# Nanobody variants against a Nostocales tetratricopeptide repeat protein

The target was a tetratricopeptide repeat protein from Nostocales, or possibly one domain of it. Its site was a mostly helical surface where acidic side chains lay among arginines, alanines and leucines.

Target sequence: MKCPVCGAVYRPPKGSIESPLFSTASSSPSCRRCKADLSDLVRLHDQAIWYHKQAVHLLAQRLYPEAAAHNDRALALYYGNADFHALAGKLSALQGEFREASSSWQQALKFDPQNAIACHCLQAMELMAKNYDT

Starting binder, a nanobody (VHH) of 118 residues: QVQLQESGGGLVQAGGSLRLSCTTSGFTFDIYYMSWFRQAPGEEREFVGRIKVATGFTRYADSVKGRFTISRDNAKNTFYLQMNSLKTEDTAVYYCAAGKISKKYDYWGQGTQVTVSS

Here is the predicted structure of the unmutated complex.
Amino acid sequence: MKCPVCGAVYRPPKGSIESPLFSTASSSPSCRRCKADLSDLVRLHDQAIWYHKQAVHLLAQRLYPEAAAHNDRALALYYGNADFHALAGKLSALQGEFREASSSWQQALKFDPQNAIACHCLQAMELMAKNYDT
Amino acid sequence: QVQLQESGGGLVQAGGSLRLSCTTSGFTFDIYYMSWFRQAPGEEREFVGRIKVATGFTRYADSVKGRFTISRDNAKNTFYLQMNSLKTEDTAVYYCAAGKISKKYDYWGQGTQVTVSS
Repeated sequence: MKCPVCGAVYRPPKGSIESPLFSTASSSPSCRRCKADLSDLVRLHDQAIWYHKQAVHLLAQRLYPEAAAHNDRALALYYGNADFHALAGKLSALQGEFREASSSWQQALKFDPQNAIACHCLQAMELMAKNYDT
Repeated sequence: QVQLQESGGGLVQAGGSLRLSCTTSGFTFDIYYMSWFRQAPGEEREFVGRIKVATGFTRYADSVKGRFTISRDNAKNTFYLQMNSLKTEDTAVYYCAAGKISKKYDYWGQGTQVTVSS
């Protein structure tokens, strides 16, 4: 993710999700380039990850509208996550919206060209769309 | 409760342009799709276009593709239908509709009249 003040790339520490609320409180996240406080950015990122995880859990229960709702909140908090777009595409396809799903998987590849789920699903969906049209 | 209100309808000459607004109020996190529909007297309601709120993906009926555009403002409480190159056949009451699932609309506006004169 990027610092909102100077644009420098910020990479959360490995395990930053483990304790987002009390945040191993001894460390205050800041941009190492411009020293901007990144606490709110990290908190919103962690909230987005939480919504995405809930969406994955709901998908496993086949609760597709609820899964989509949670994943859409993740996208509203952090649009630039390839996995959120990959899941959005899957949920659109499960609702019969195949052009919408294709668009979401292409967006996932725009943020991460190596997203395996988006590559596989887009390829499979485009093949099924050709067969439907024929 | 979510409420939708259309505005911006009126009388316009053929070839003209008009922009409709759909303002949402109330608790809006349940809105994932927003669509425009229209209904002329004695006709069935016709799909005009749809936007997926989270991604911005849009789709249009063939009869309006290239002439109509759905957009959303930065406040995210208002959706627009920009109508260009209007034809007399576009005369109808226009509705906005919203819902959680594609093609299933839980909330509807009251409609705004668009009249295109020759």

All structures and outcomes here came from computation, and none from an assay. Residues were numbered sequentially along each chain, not by an antibody scheme. Each mutant was made from the best design so far, called the incumbent, and compared with it.

1. K103N changed the binder's CDR3 Lys103, which only grazed target Glu97. The variant behaved in the prediction as a severely compromised binder and was dropped. It could not be placed reliably on the target. Losing a positive charge near an acidic residue may have mattered, but so faint a contact did not explain so large an effect.

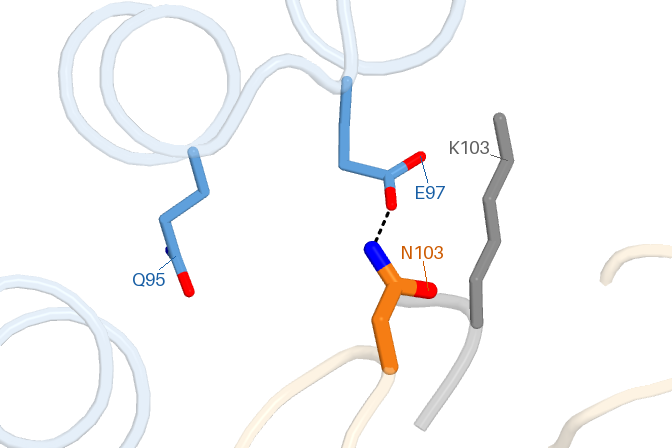
K103N near target Gln95 and Glu97, with the old side chain in gray, the new one in orange and target residues in blue. Only one of the repeated predictions is pictured each time, with dashes for its possible hydrogen bonds; the discussion ignores those that don't recur across predictions.

2. A54I enlarged CDR2 Ala54, which rested against target Asp72. Introduced into this binder, it was a neutral change for predicted binding, and alanine stayed. Ile54 lay against target Ala76 and Tyr79 instead. Binder Asp30, Lys52 and Arg59 gained salt bridges to target Arg73, Asp72 and Glu97, respectively, while binder Tyr32, Tyr33 and Ser102 gave up some contacts. The gains and losses may have cancelled.

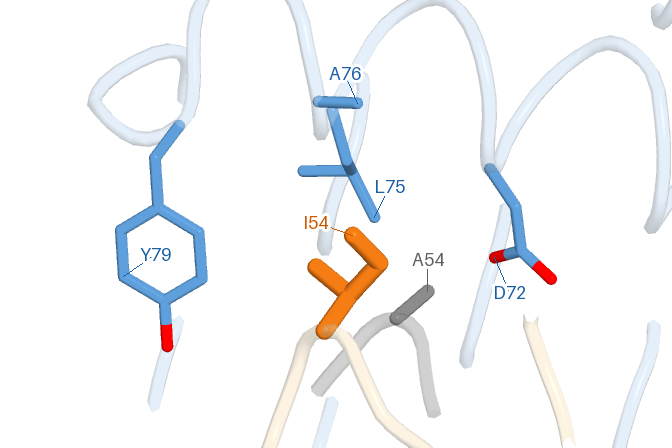
A54I with target Asp72, Leu75, Ala76 and Tyr79.

3. F57H replaced CDR2 Phe57, whose ring lay across target Arg99, Glu100 and Ser103. The mutant was predicted to bind the target far less readily and was set aside. No dependable binding arrangement emerged. The smaller, more polar histidine ring was probably a poor substitute for a broad hydrophobic face over the carbon atoms of those side chains.

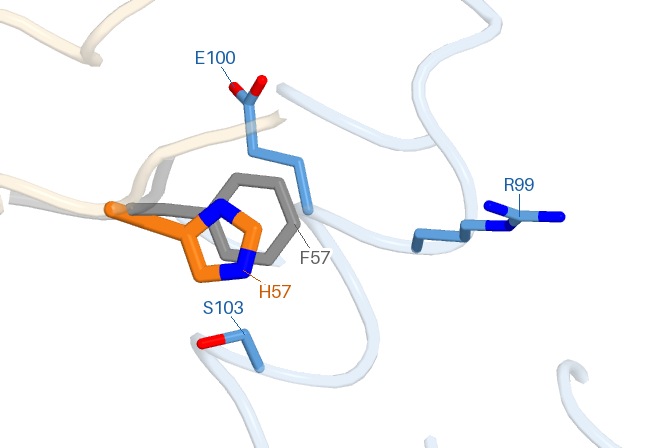
F57H, laid onto the earlier design's pose, with target Arg99, Glu100 and Ser103.

4. S102Y changed CDR3 Ser102, which touched target Glu97 and hydrogen-bonded to it. In its presence, modelled binding appeared enhanced, and the mutant became the incumbent. Tyr102 kept those interactions, leaned on target Gln95 and hydrogen-bonded to that residue's backbone. Binder Arg59 and Lys103 gained salt bridges to target Glu97, although binder Tyr32 left target Ala69 and framework Lys65 came near the like charge of target Arg99. Tyrosine's longer reach likely helped seat the loop.

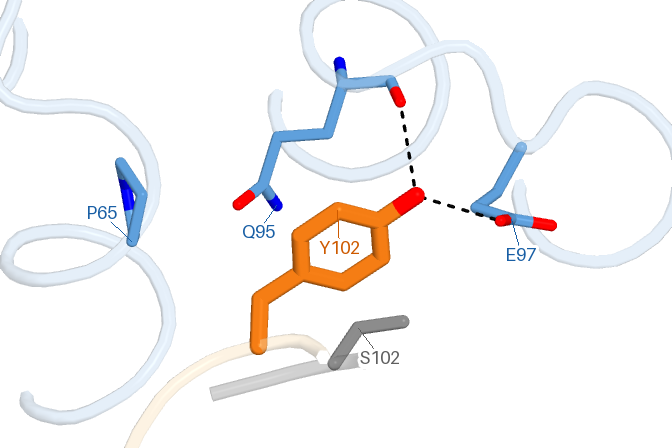
S102Y, with the old binder laid onto the new pose, beside target Pro65, Gln95 and Glu97.

5. Y32F removed the hydroxyl from CDR1 Tyr32, then in contact with target Ala68. In the computed complex, the mutant bound less favorably than the incumbent and was not kept. Phe32 sat against target Ala69, Asp72 and Arg73. Binder Tyr33 and Tyr102 lost their hydrogen bonds to target Glu100 and the Gln95 backbone, and binder Lys52 lost its packing against Glu100. The resettled ring may have pulled these residues out of position.

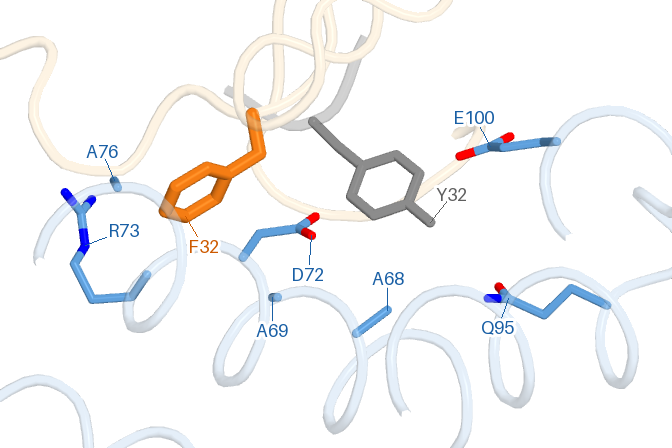
Y32F with target residues including Ala68, Ala69, Asp72 and Arg73.

6. F57H was made again, now alongside Tyr102, with binder Phe57 still covering target Arg99, Glu100 and Ser103. With histidine in place, the binder was predicted to underperform the incumbent badly, so phenylalanine stayed. The mutant's position on the target was uncertain, suggesting that the added CDR3 contacts could not make up for the phenyl ring.

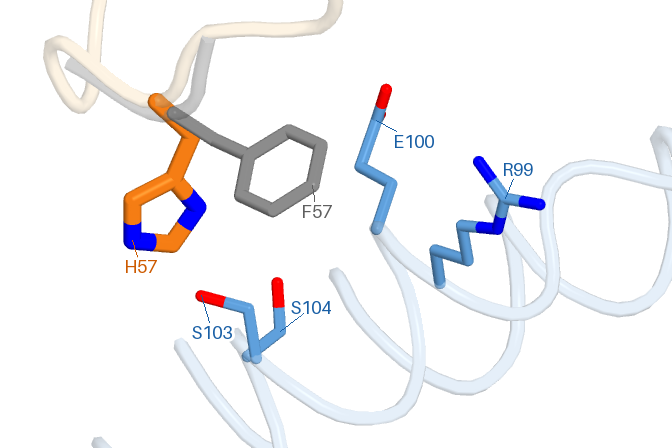
F57H, laid onto the earlier design's pose, with target Arg99, Glu100, Ser103 and Ser104.

7. F57K exchanged the same binder ring, over target Arg99, Glu100 and Ser103, for a flexible, positively charged chain. The variant behaved as a much poorer binder in the prediction and was discarded. It found no well-defined placement. Lysine could in principle have paired with target Glu100, but it offered no flat surface and may have been repelled by Arg99.

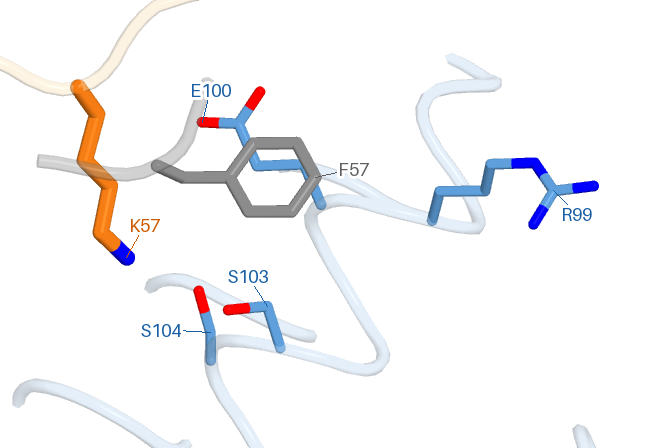
F57K with target Arg99, Glu100, Ser103 and Ser104.

8. A54V put a small branched side chain in place of CDR2 Ala54, which touched target Asp72. The change was a large improvement for predicted binding and was carried forward with Tyr102. Val54 held on to target Asp72 and also reached Leu75 and Ala76, while binder Asp30 came against target Arg73. Valine seemed to fill a shallow hydrophobic space on the helix. Isoleucine, tried in the starting background, may have been too long to sit the same way.

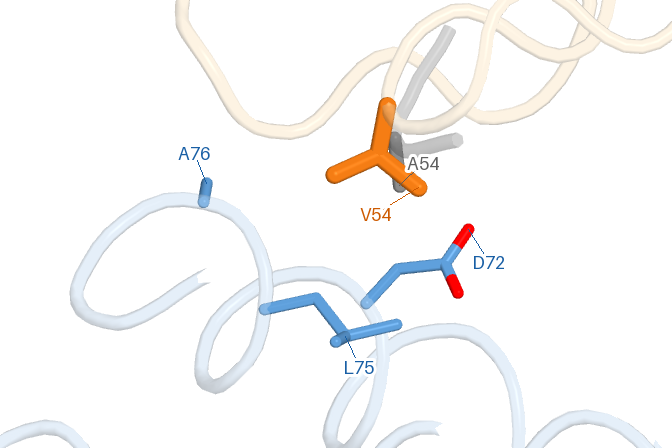
A54V with target Asp72, Leu75 and Ala76.

9. F57I substituted an aliphatic side chain for binder Phe57 where it met target Arg99, Glu100 and Ser103. This mutant was expected to bind far less readily, and the incumbent stood. The prediction gave no trustworthy complex. Hydrophobicity alone was apparently insufficient here, which pointed to the size and flatness of the ring.

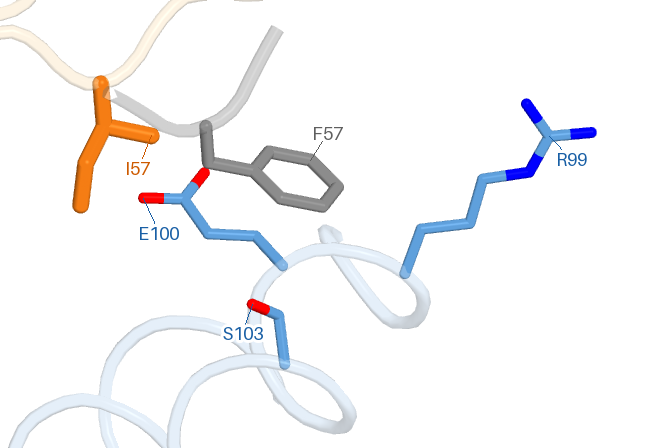
F57I with target Arg99, Glu100 and Ser103.

10. V54S made binder Val54 smaller and polar at its contact with target Asp72, Leu75 and Ala76. In the presence of serine, computed binding appeared greatly diminished, and valine was retained. Ser54 touched target Asp72 and hydrogen-bonded to it but reached neither Leu75 nor Ala76. The new bond probably could not repay the lost nonpolar contact.

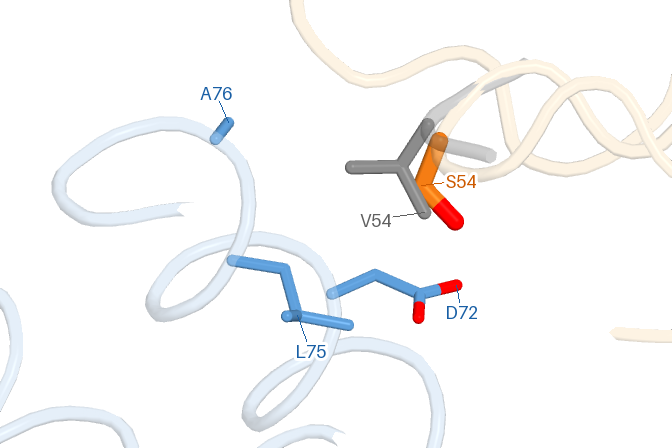
V54S with target Asp72, Leu75 and Ala76.

11. R50K preserved the charge of CDR2 Arg50, which formed a salt bridge with target Glu97. In the modelled complex, the mutant bound less favorably than the incumbent and was dropped. Lys50 still paired with Glu97, but binder Lys103 no longer did. Arginine's broader guanidinium group may have held the glutamate where other binder residues could share it.

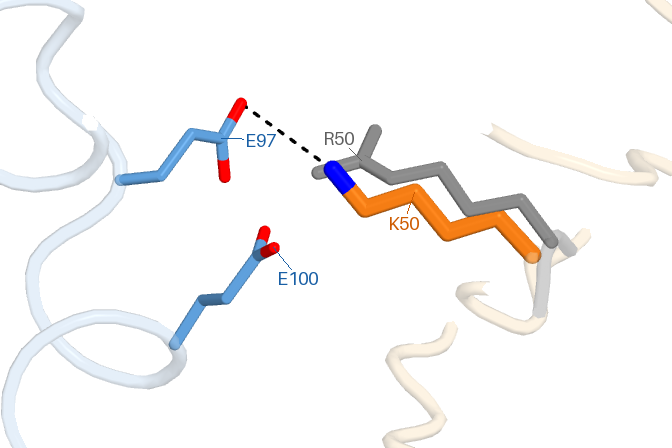
R50K with target Glu97 and Glu100.

12. F57H was applied to the incumbent carrying both Val54 and Tyr102, whose Phe57 still lay on target Arg99, Glu100 and Ser103. With this change, the binder fell far short of the incumbent in predicted binding and was not kept. As before, it had no reliable placement. Better packing nearby in CDR2 did not seem to lessen the need for phenylalanine.

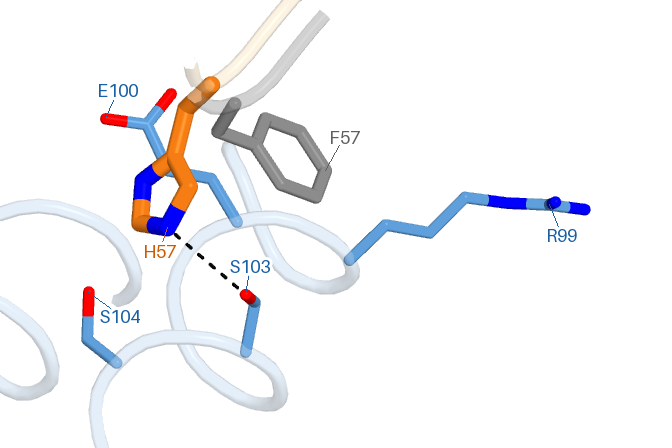
F57H with target Arg99, Glu100, Ser103 and Ser104.

13. K103H replaced CDR3 Lys103, by then salt-bridged to target Glu97. The variant was modelled as a heavily compromised binder, and lysine stayed. No convincing complex formed. Histidine, shorter and mostly uncharged, was unlikely to sustain the bridge. However, asparagine had fared similarly before that bridge appeared, so lysine's general charge or its effect on the loop may also have counted.

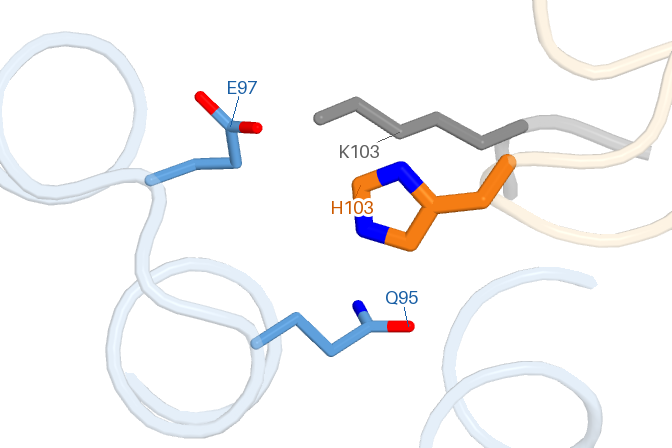
K103H, laid onto the earlier design's pose, with target Gln95 and Glu97.

14. T55I changed CDR2 Thr55, which merely brushed target Tyr79. Introduced into this binder, it was a major setback for predicted binding and was rejected. The mutant could not be positioned with confidence, and the slight original contact did not account for that. Threonine's hydroxyl or smaller size may have supported the shape of CDR2.

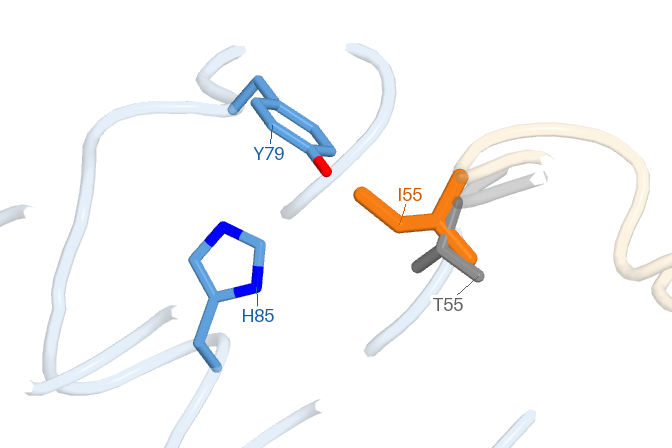
T55I, laid onto the earlier design's pose, with target Tyr79 and His85.

15. Y33A cut back CDR1 Tyr33, which hydrogen-bonded to target Glu100. The binder was then computed to engage the target much less readily, so tyrosine remained. Ala33 had no consistent contact with the target. Binder Phe29 gained contact with target Tyr51, but binder Tyr102 lost its bond to the target's Gln95 backbone, and binder Lys103 its bridge to Glu97. Tyr33 thus seemed both to grip the target and to help position CDR3.

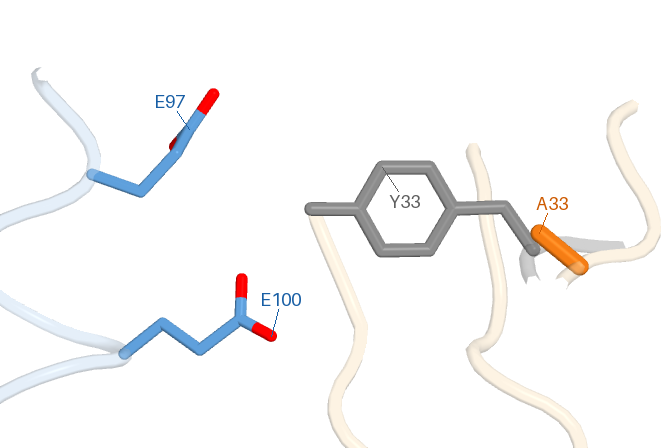
Y33A with target Glu97 and Glu100.

16. Y102L replaced CDR3 Tyr102, which lay against target Pro65, Gln95 and Glu97 and hydrogen-bonded to Glu97 and the Gln95 backbone. In the presence of leucine, predicted binding appeared diminished, and the incumbent held. Leu102 touched only Glu97, while binder Asp30 and Tyr32 parted from target Arg73 and Ala68. Tyrosine probably suited this spot by combining reach with a hydroxyl, as neither leucine nor serine did.

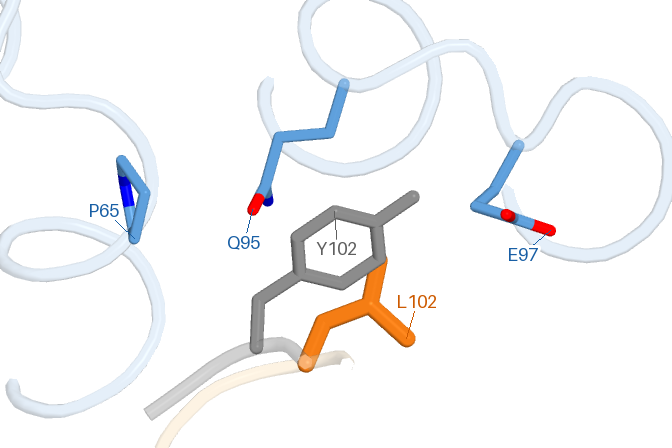
Y102L with target Pro65, Gln95 and Glu97.

17. F57V shortened binder Phe57 to a compact hydrophobic residue facing target Arg99, Glu100 and Ser103, which the ring had covered. In the prediction, the mutant bound far less favorably than the incumbent and was set aside. Its binding arrangement was unresolved. Like isoleucine, valine presumably could not span that stretch of helix.

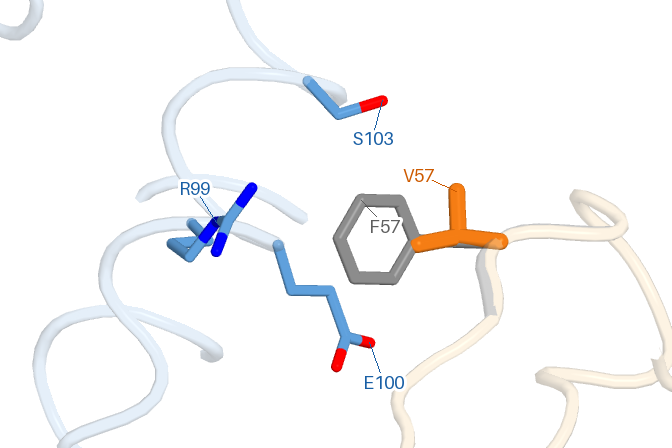
F57V, laid onto the earlier design's pose, with target Arg99, Glu100 and Ser103.

18. K52R preserved the charge of CDR2 Lys52, which bridged target Asp72 and Glu100. With K52R in place, the binder was predicted to outbind the incumbent, and replaced it. Arg52 kept those salt bridges and added a hydrogen bond to target Ser92. The guanidinium group likely helped by donating hydrogen bonds over a wider span than lysine's amine could.

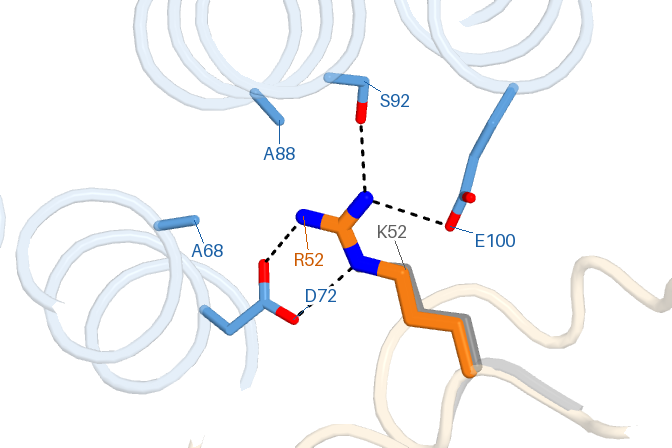
K52R with target Ala68, Asp72, Ala88, Ser92 and Glu100.

The best design overall carried K52R, A54V and S102Y, and ranked far above the start in predicted binding, with a confidently modelled interface.

Final sequence: QVQLQESGGGLVQAGGSLRLSCTTSGFTFDIYYMSWFRQAPGEEREFVGRIRVVTGFTRYADSVKGRFTISRDNAKNTFYLQMNSLKTEDTAVYYCAAGKIYKKYDYWGQGTQVTVSS

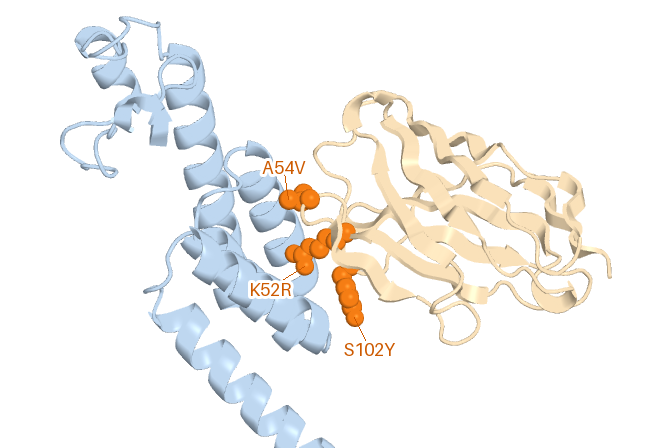
The whole final complex, with the target in pale blue, the binder in pale orange and side chains that differ from the start as orange spheres.

Against this target, the predictions favored a binder that met the acidic Asp72, Glu97 and Glu100 with long, positively charged side chains. Binder Arg52 spanned target Asp72 and Glu100, while binder Arg50, Arg59 and Lys103 gathered around target Glu97. Arginine ranked above lysine at both 50 and 52, and lysine far above asparagine or histidine at 103.

Around those charges, the predictions favored particular shapes on the binder: phenylalanine at 57 over target Arg99, Glu100 and Ser103, and valine at 54 against target Asp72, Leu75 and Ala76. They also favored hydrogen-bonding tyrosines at 33 and 102, with tyrosine retained at 32 and threonine at 55. Binder Phe29 covered target Tyr51, Arg73, Ala76 and Leu77 in the final model, though it was never varied, nor was Arg59. The changes to avoid, as modelled, were histidine, lysine or branched aliphatic residues at 57, serine at 54, isoleucine at 55, and replacements that stripped the ring or hydroxyl from the interface tyrosines.